Engineer: The target is a PTS EIIB type-1 domain-containing protein: MSTRHGNRNEEEPMADIKAADIIAALGGVDNIEEVEGCITRLRVEVEDGDLVDKAALQAAGAQAVVGGGTGWQVIVGTVADNLAQDIQDEL

The starting binder is a nanobody, numbered sequentially along its chain: DVQLVESGGGVVQPGGSLRLSCVASGYLSDINIVGWYRQAPGKEREKVAHIFLSGRAFYADSAKGRFTISRDESKNTVYLQMNSLRPEDTAAYYCRAVFEGEPGAYWGQGTLVTVSS

Backbone model:
Amino acid sequence: MSTRHGNRNEEEPMADIKAADIIAALGGVDNIEEVEGCITRLRVEVEDGDLVDKAALQAAGAQAVVGGGTGWQVIVGTVADNLAQDIQDEL
Amino acid sequence: DVQLVESGGGVVQPGGSLRLSCVASGYLSDINIVGWYRQAPGKEREKVAHIFLSGRAFYADSAKGRFTISRDESKNTVYLQMNSLRPEDTAAYYCRAVFEGEPGAYWGQGTLVTVSS
């Protein structure tokens, strides 16, 4: 957790999921009503489920996407709680 | 800065047709989703149709069979072809876009559609 960027020497793994990509794939900030992390999942409530793009969620790094209508679970791995917080900070 | 500009609104008789255009400019990434929304006086805004980058389109029940959303080959312009127009289609129509990698949605200024005899 260095705020000084110069001491990071780690490779960015392919599992580096960005909150902005997830939000866009969920139809943008104004489509998201609730997001919470649950172990390896994001539990998401949206206003309009037809705006959810499962292919875009997978392209953003989701391992799986389950649900429909207004309720969705996005499998992201052990980063779920951190990612949920990052998403909530954008809302 | 991203800008969305709608055009093509106007006055038409019932049963007529209009084609709305939404031109996007100033964006740095592809449009993930573009949709048309409308708001009649005294009513809440409602979705009419949207289209994903893939070309997959969705329609509100009120629009199915009468309206067609499409994107041009450059993907910087989205159209709403409105056929068999009815007085209840009278509203301000707004374009909304979400861009890949960006959390916010962008809105245009709106274009007015009036359907009356």

Analyst: All structures and binding outcomes here are computed predictions, not measurements.

Engineer: Binder Pro103, in CDR3, rests against target Ile23 and shares a backbone hydrogen bond with target Val29. Is p.Pro103Ala predicted to bind worse than the starting design?

Analyst: No, it is predicted to be about equivalent, so the starting design remains the incumbent. Alanine keeps both contacts and also meets target Glu90, suggesting the ring is dispensable.

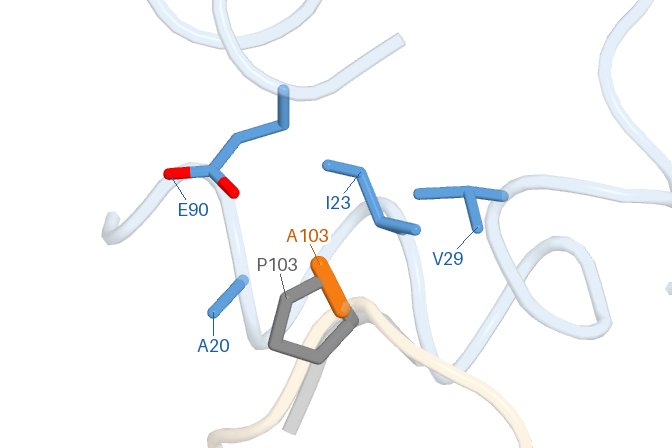
Binder p.Pro103Ala is shown with the old side chain gray, the new one orange, and target Ala20, Ile23, Val29 and Glu90 blue. These views use one predicted model apiece and draw its polar contacts as dashes; the description keeps to bonds found in a majority of the models.

Engineer: In CDR1, binder Asn32 hydrogen-bonds to the backbone of target Ala24. Is weaker binding expected from p.Asn32Leu?

Analyst: No, far better binding is expected, and this variant becomes the incumbent. Leucine nestles against target Ala24 and Ala56. Covering these small, nonpolar helix residues is probably worth more than the hydrogen bond.

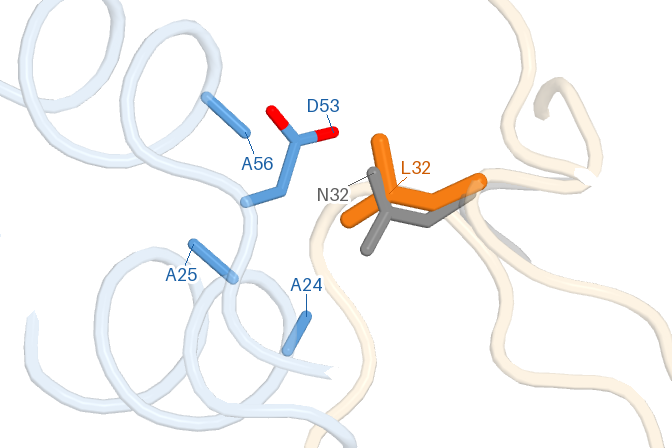
Binder p.Asn32Leu appears with target Ala24, Ala25, Asp53 and Ala56.

Engineer: With Leu32 in the binder, its Pro103 still contacts target Ile23 and Val29. Is predicted binding preserved with p.Pro103Ala?

Analyst: Yes, predicted binding is essentially preserved, and the incumbent stays. Alanine makes the same contacts.

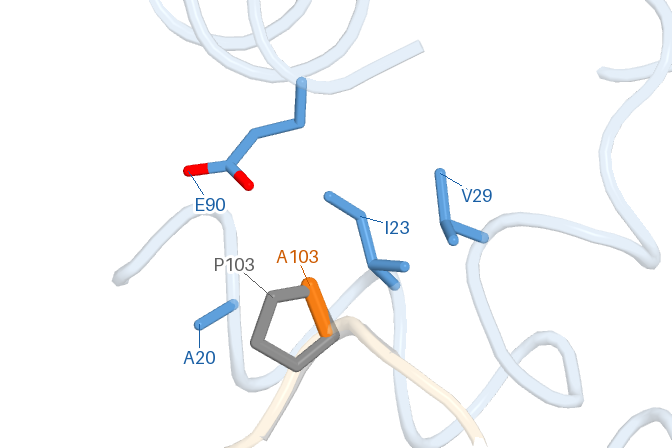
Binder p.Pro103Ala appears with target Ala20, Ile23, Val29 and Glu90.

Engineer: Binder Gly104, in CDR3, only grazes target Val29. Summarise the consequence of p.Gly104His.

Analyst: Enhanced binding is predicted, and the mutation is carried forward. Histidine lies against target Val29, its ring plausibly covering nonpolar surface that glycine leaves exposed.

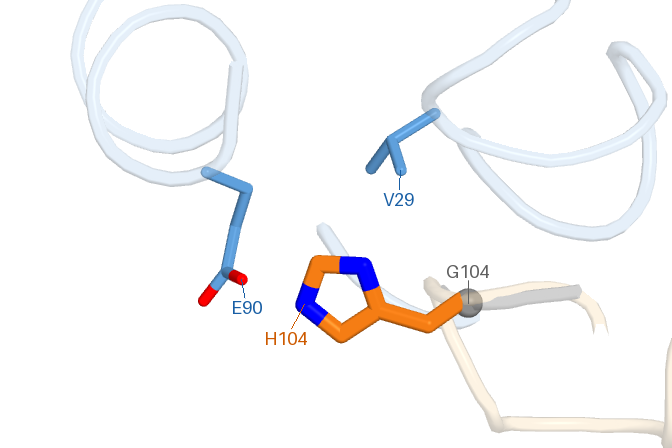
Binder p.Gly104His is drawn with target Val29 and Glu90.

Engineer: What is the expected affinity change when p.His104Asp replaces that histidine on target Val29?

Analyst: A decrease is expected, so histidine stays. Aspartate hardly reaches the valine, and a short, charged side chain probably suits this hydrophobic spot poorly.

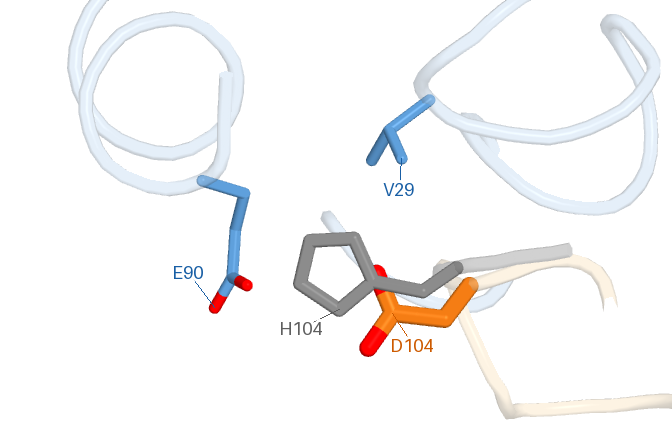
Binder p.His104Asp is drawn with target Val29 and Glu90.

Engineer: Binder Gly101, in CDR3, skims target Ala20, Asp21 and Ala24. Is p.Gly101Tyr predicted to loosen the binder's hold?

Analyst: Yes, the modelled hold is greatly reduced, and glycine stays. Tyrosine does lean on target Asp21, but the loop may need glycine's small size or backbone freedom.

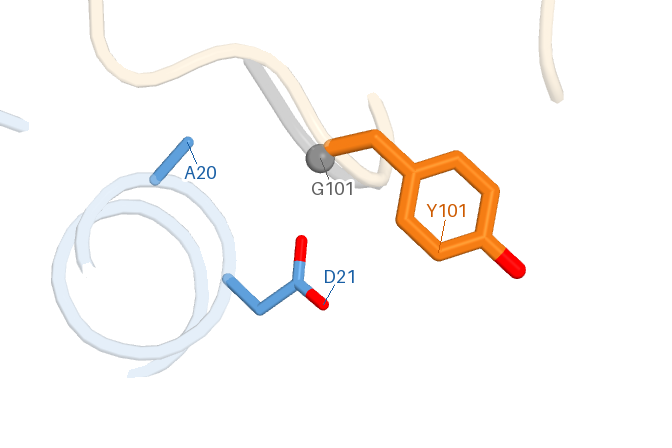
Binder p.Gly101Tyr is shown with target Ala20 and Asp21.

Engineer: Binder Pro103, now next to His104, still meets target Ile23 and Val29. Is p.Pro103Ala expected to be worse than the incumbent in this setting?

Analyst: No, it is predicted to be equivalent and is not adopted. Both contacts persist, including the backbone bond, which needs no particular side chain.

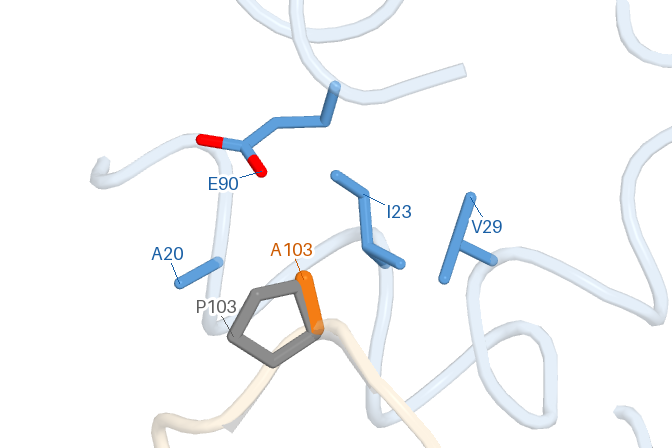
Binder p.Pro103Ala appears with target Ala20, Ile23, Val29 and Glu90.

Engineer: Binder Glu100, in CDR3, has no lasting contact with the target. Is p.Glu100Arg expected to bind less well?

Analyst: No, better binding is predicted, making this the incumbent. Arginine only brushes target Asp21, Ala24 and Ala59, but the backbone of binder Gly101 gains a hydrogen bond to target Asp21. Binder Phe52 also meets target Val52, and binder Val98 meets target Gly27. Reversing the charge may help the loop settle near an acidic surface.

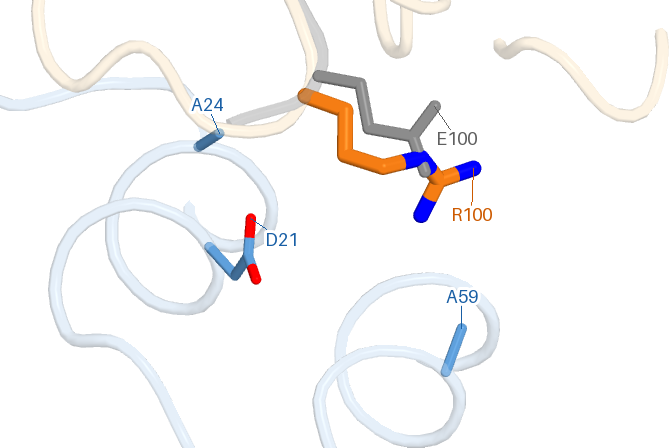
Binder p.Glu100Arg is shown with target Asp21, Ala24 and Ala59.

Engineer: Binder Ile33, in CDR1, sits against target Leu51. Is modelled binding preserved with p.Ile33Pro?

Analyst: No, predicted binding falls sharply, so isoleucine stays. Proline just grazes target Asp53. Binder His50 and Phe52 both lose target Leu51, and the latter also loses target Val52. In exchange, binder Lys47 forms a salt bridge with target Asp50, and binder Leu53 reaches target Asp53 and Ala55. These gains apparently cannot replace the hydrophobic cluster.

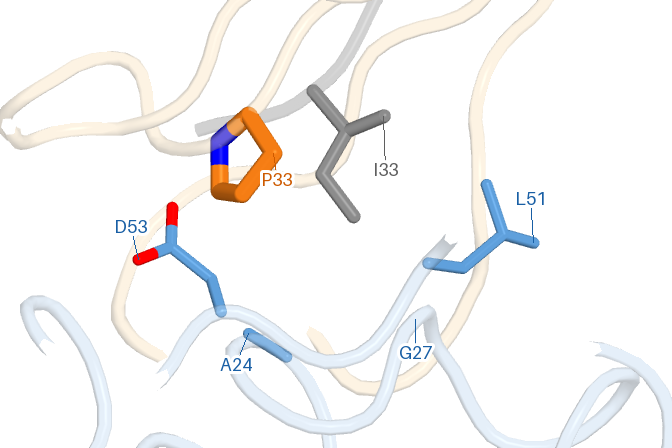
Binder p.Ile33Pro appears with target Ala24, Gly27, Leu51 and Asp53.

Engineer: Binder Gly101 now bonds through its backbone to target Asp21. Summarise the consequence of p.Gly101Phe.

Analyst: Greatly reduced binding is predicted, and the incumbent stands. The bond survives, phenylalanine reaches target Lys18, and binder Ile33 and Val98 gain contact with target Gly27 and Gly28, respectively. The contacts don't explain the loss, though it echoes the tyrosine result.

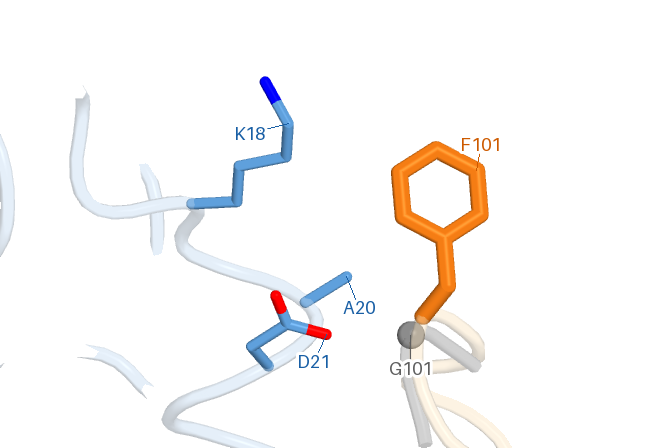
Binder p.Gly101Phe is drawn with target Lys18, Ala20 and Asp21.

Engineer: In the binder carrying Arg100, Pro103 keeps its contacts with target Ile23 and Val29. What affinity change is expected from p.Pro103Ala?

Analyst: None to speak of is expected, so proline remains. Alanine retains both contacts and adds target Glu90, while binder Ile33 picks up target Gly27, without evident benefit.

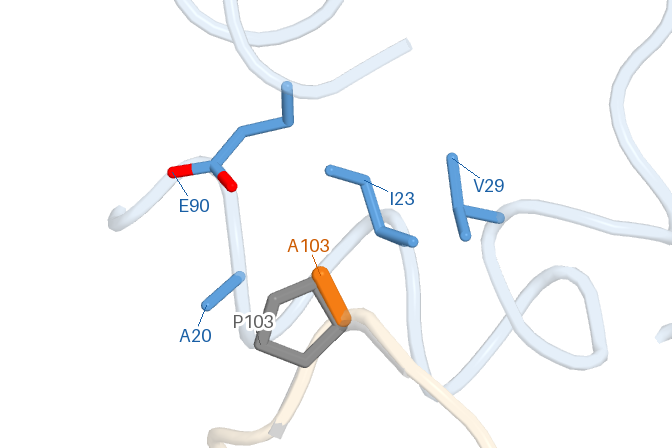
Binder p.Pro103Ala appears with target Ala20, Ile23, Val29 and Glu90.

Engineer: Binder Phe58, in CDR2, lies against target Asp50. Does p.Phe58Lys reduce the modelled hold?

Analyst: Yes, the predicted hold is reduced, and phenylalanine stays. Lysine keeps that contact and adds a salt bridge to the same aspartate. The ion pair may not repay the cost of stripping water from the charges and giving up nonpolar bulk.

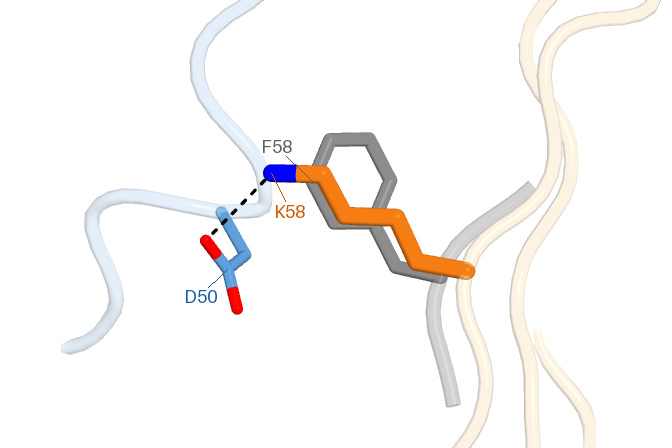
Binder p.Phe58Lys is shown with target Asp50.

Engineer: Binder Glu102, in CDR3, makes only glancing contact with target Ala20 and Ala24. Is p.Glu102Val predicted to be worse at binding than the incumbent?

Analyst: No, computed binding is equivalent, and glutamate stays. Valine is just as peripheral, although binder Pro103 gains contact with target Ala20. This side chain seems to contribute little.

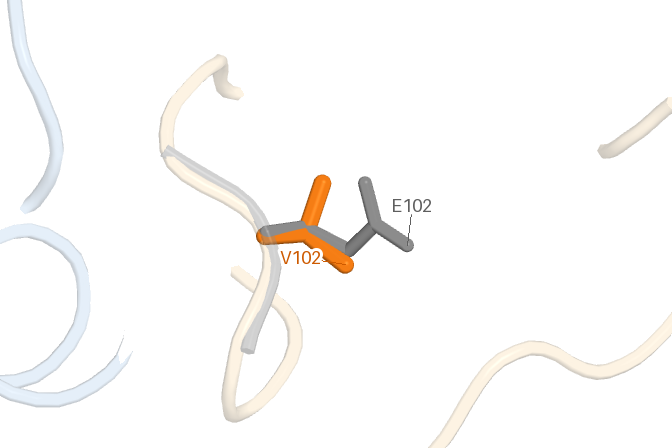
Binder p.Glu102Val is shown with no target residue close enough to draw.

Engineer: The mutation p.Gly101Ser puts a small side chain where the binder's backbone bonds to target Asp21. Is weaker binding expected?

Analyst: Yes, weaker binding is predicted, so glycine is kept. Serine retains the backbone bond and adds its own hydrogen bond to that aspartate, so the contacts don't explain the decline. It costs less than the aromatics, which fits a loop with little room or a shape that favors glycine.

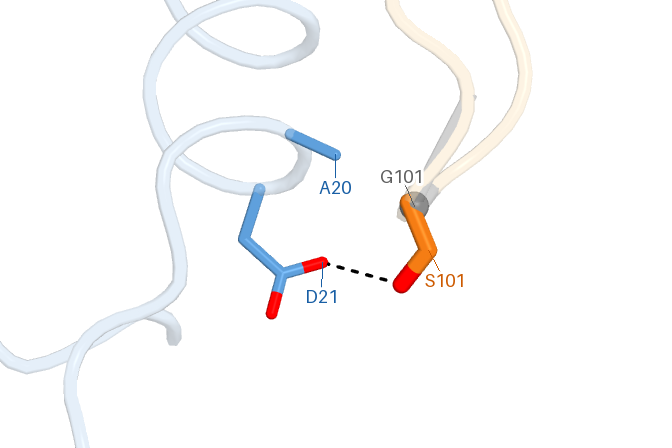
Binder p.Gly101Ser is drawn with target Ala20 and Asp21.

Engineer: Binder Val98, in CDR3, fits against target Ala24 and Gly27. Is computed binding preserved with p.Val98Tyr?

Analyst: No, it is predicted to be far weaker, and valine stays. The variant cannot be placed reliably on the target, so its contacts are unknown. Tyrosine is probably too large for a position so near the target's backbone.

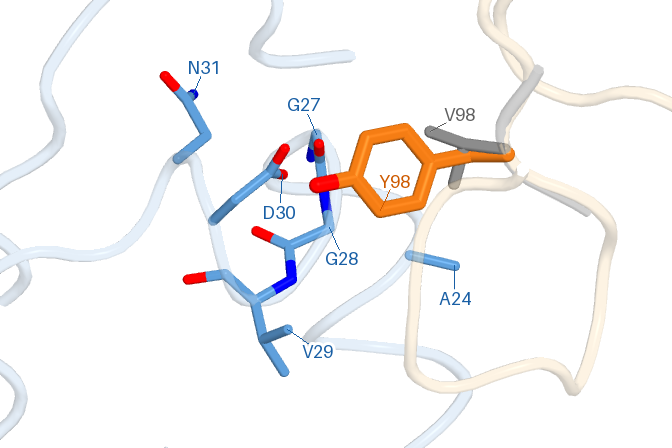
Binder p.Val98Tyr is laid onto the earlier design's pose, with target Ala24 and Gly27 through Asn31.

Engineer: Summarise the consequence of p.Phe58Ile, which replaces the binder's ring against target Asp50.

Analyst: Essentially unaltered binding is predicted, and the incumbent stays. Isoleucine rests on the same aspartate. Together with the lysine result, this suggests that nonpolar character matters more here than aromaticity.

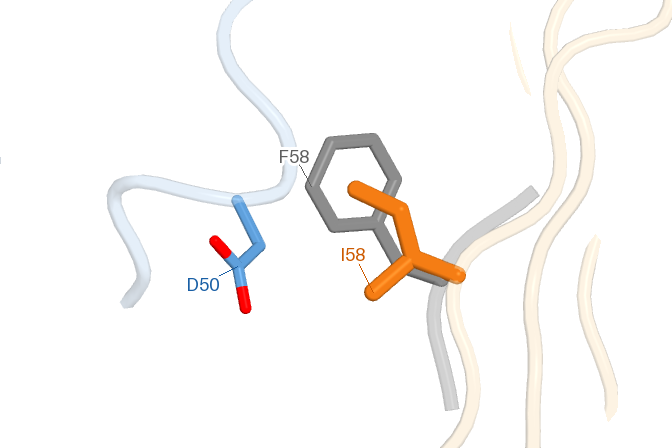
Binder p.Phe58Ile is shown with target Asp50.

Engineer: Binder Ala105, in CDR3, lightly touches target Asp30. What is the expected affinity change for p.Ala105Tyr?

Analyst: A large decrease is expected, so alanine remains. Tyrosine presses on target Asp30 and hydrogen-bonds to it, but binder Arg96 loses its salt bridge there. Binder Phe52 loses target Val52, and target Gly27 trades contact with binder Val98 for binder Ile33. The ring likely displaces a more valuable charge pair and shifts the interface.

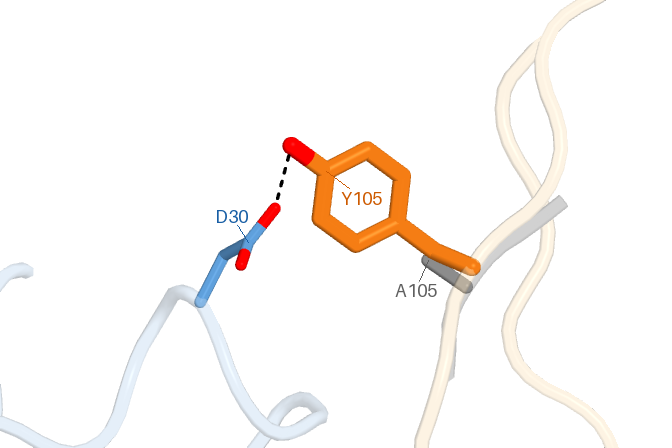
Binder p.Ala105Tyr appears with target Asp30.

Engineer: Binder Leu32 covers target Ala24 and Ala56. Is p.Leu32Arg expected to weaken the hold?

Analyst: Yes, the modelled hold is much weaker, and leucine stays. No dependable bound arrangement emerges to show contacts. A long, charged side chain presumably suits the alanine patch poorly, consistent with leucine's advantage over polar asparagine.

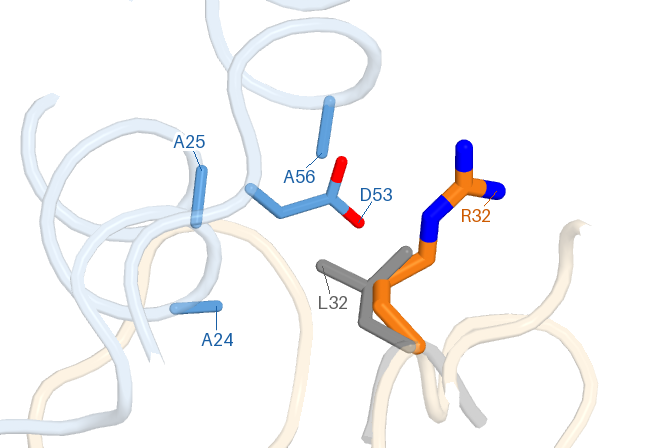
Binder p.Leu32Arg is laid onto the earlier design's pose, with target Ala24, Ala25, Asp53 and Ala56.

Engineer: Binder Phe52, in CDR2, lies across target Leu51, Val52 and Asp53. Is p.Phe52Tyr expected to be worse at binding than the incumbent?

Analyst: Yes, it is predicted to be far worse, so phenylalanine stays. Tyrosine keeps target Asp53 and hydrogen-bonds to the backbone of target Asp50, but loses target Leu51 and Val52. Satisfying the hydroxyl may pull the ring off its hydrophobic partners.

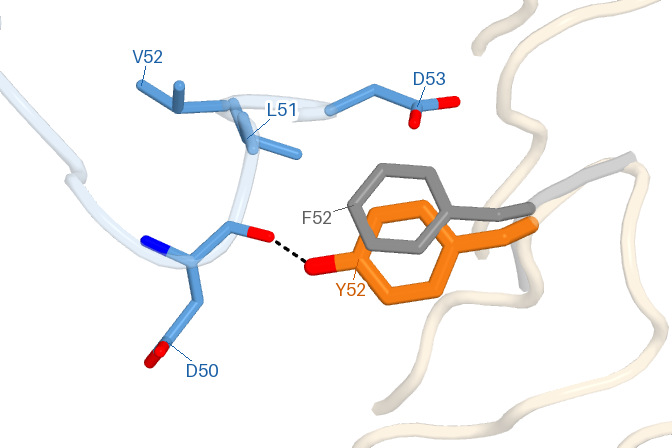
Binder p.Phe52Tyr is drawn with target Asp50, Leu51, Val52 and Asp53.

Engineer: Which design is best overall?

Analyst: The one carrying p.Asn32Leu, p.Gly104His and p.Glu100Arg. It is predicted to bind far better than the start, with a confidently modelled interface: DVQLVESGGGVVQPGGSLRLSCVASGYLSDILIVGWYRQAPGKEREKVAHIFLSGRAFYADSAKGRFTISRDESKNTVYLQMNSLRPEDTAAYYCRAVFRGEPHAYWGQGTLVTVSS

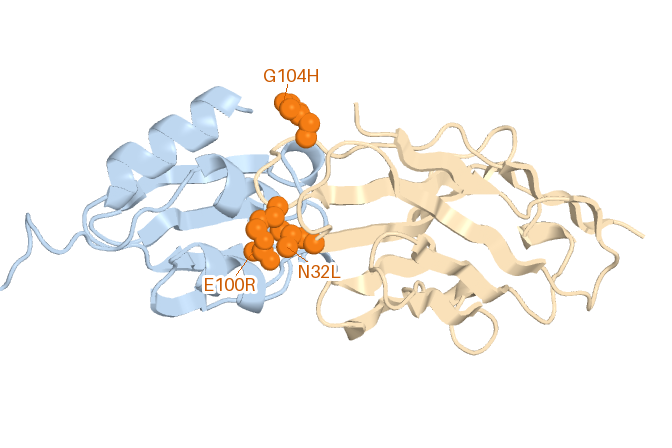
The whole final complex shows the target pale blue, the binder pale orange, and the side chains that differ from the start as orange spheres.

Engineer: What does this target want from a binder?

Analyst: The predictions favor well-fitted cover for its nonpolar patches: binder Leu32 on target Ala24 and Ala56, binder Ile33 and Phe52 around target Leu51, a compact binder Val98 on target Ala24 and Gly27, and binder His104 on target Val29.

Near the target's acidic residues, they favor arginine over glutamate at binder position 100. Binder Lys47 and Arg96 form salt bridges with target Asp48 and Asp30, respectively, and binder His50 bonds to the backbone of target Asp50, though no mutation tests those three directly. The binder tolerates phenylalanine or isoleucine at 58, glutamate or valine at 102, and proline or alanine at 103.

The predictions favor keeping binder Gly101 and avoiding tyrosine at binder positions 52, 98 and 105, proline at 33, arginine at 32, lysine at 58 and aspartate at 104. An extra hydrogen bond or salt bridge is no guarantee of better predicted binding, particularly when existing packing is lost with it.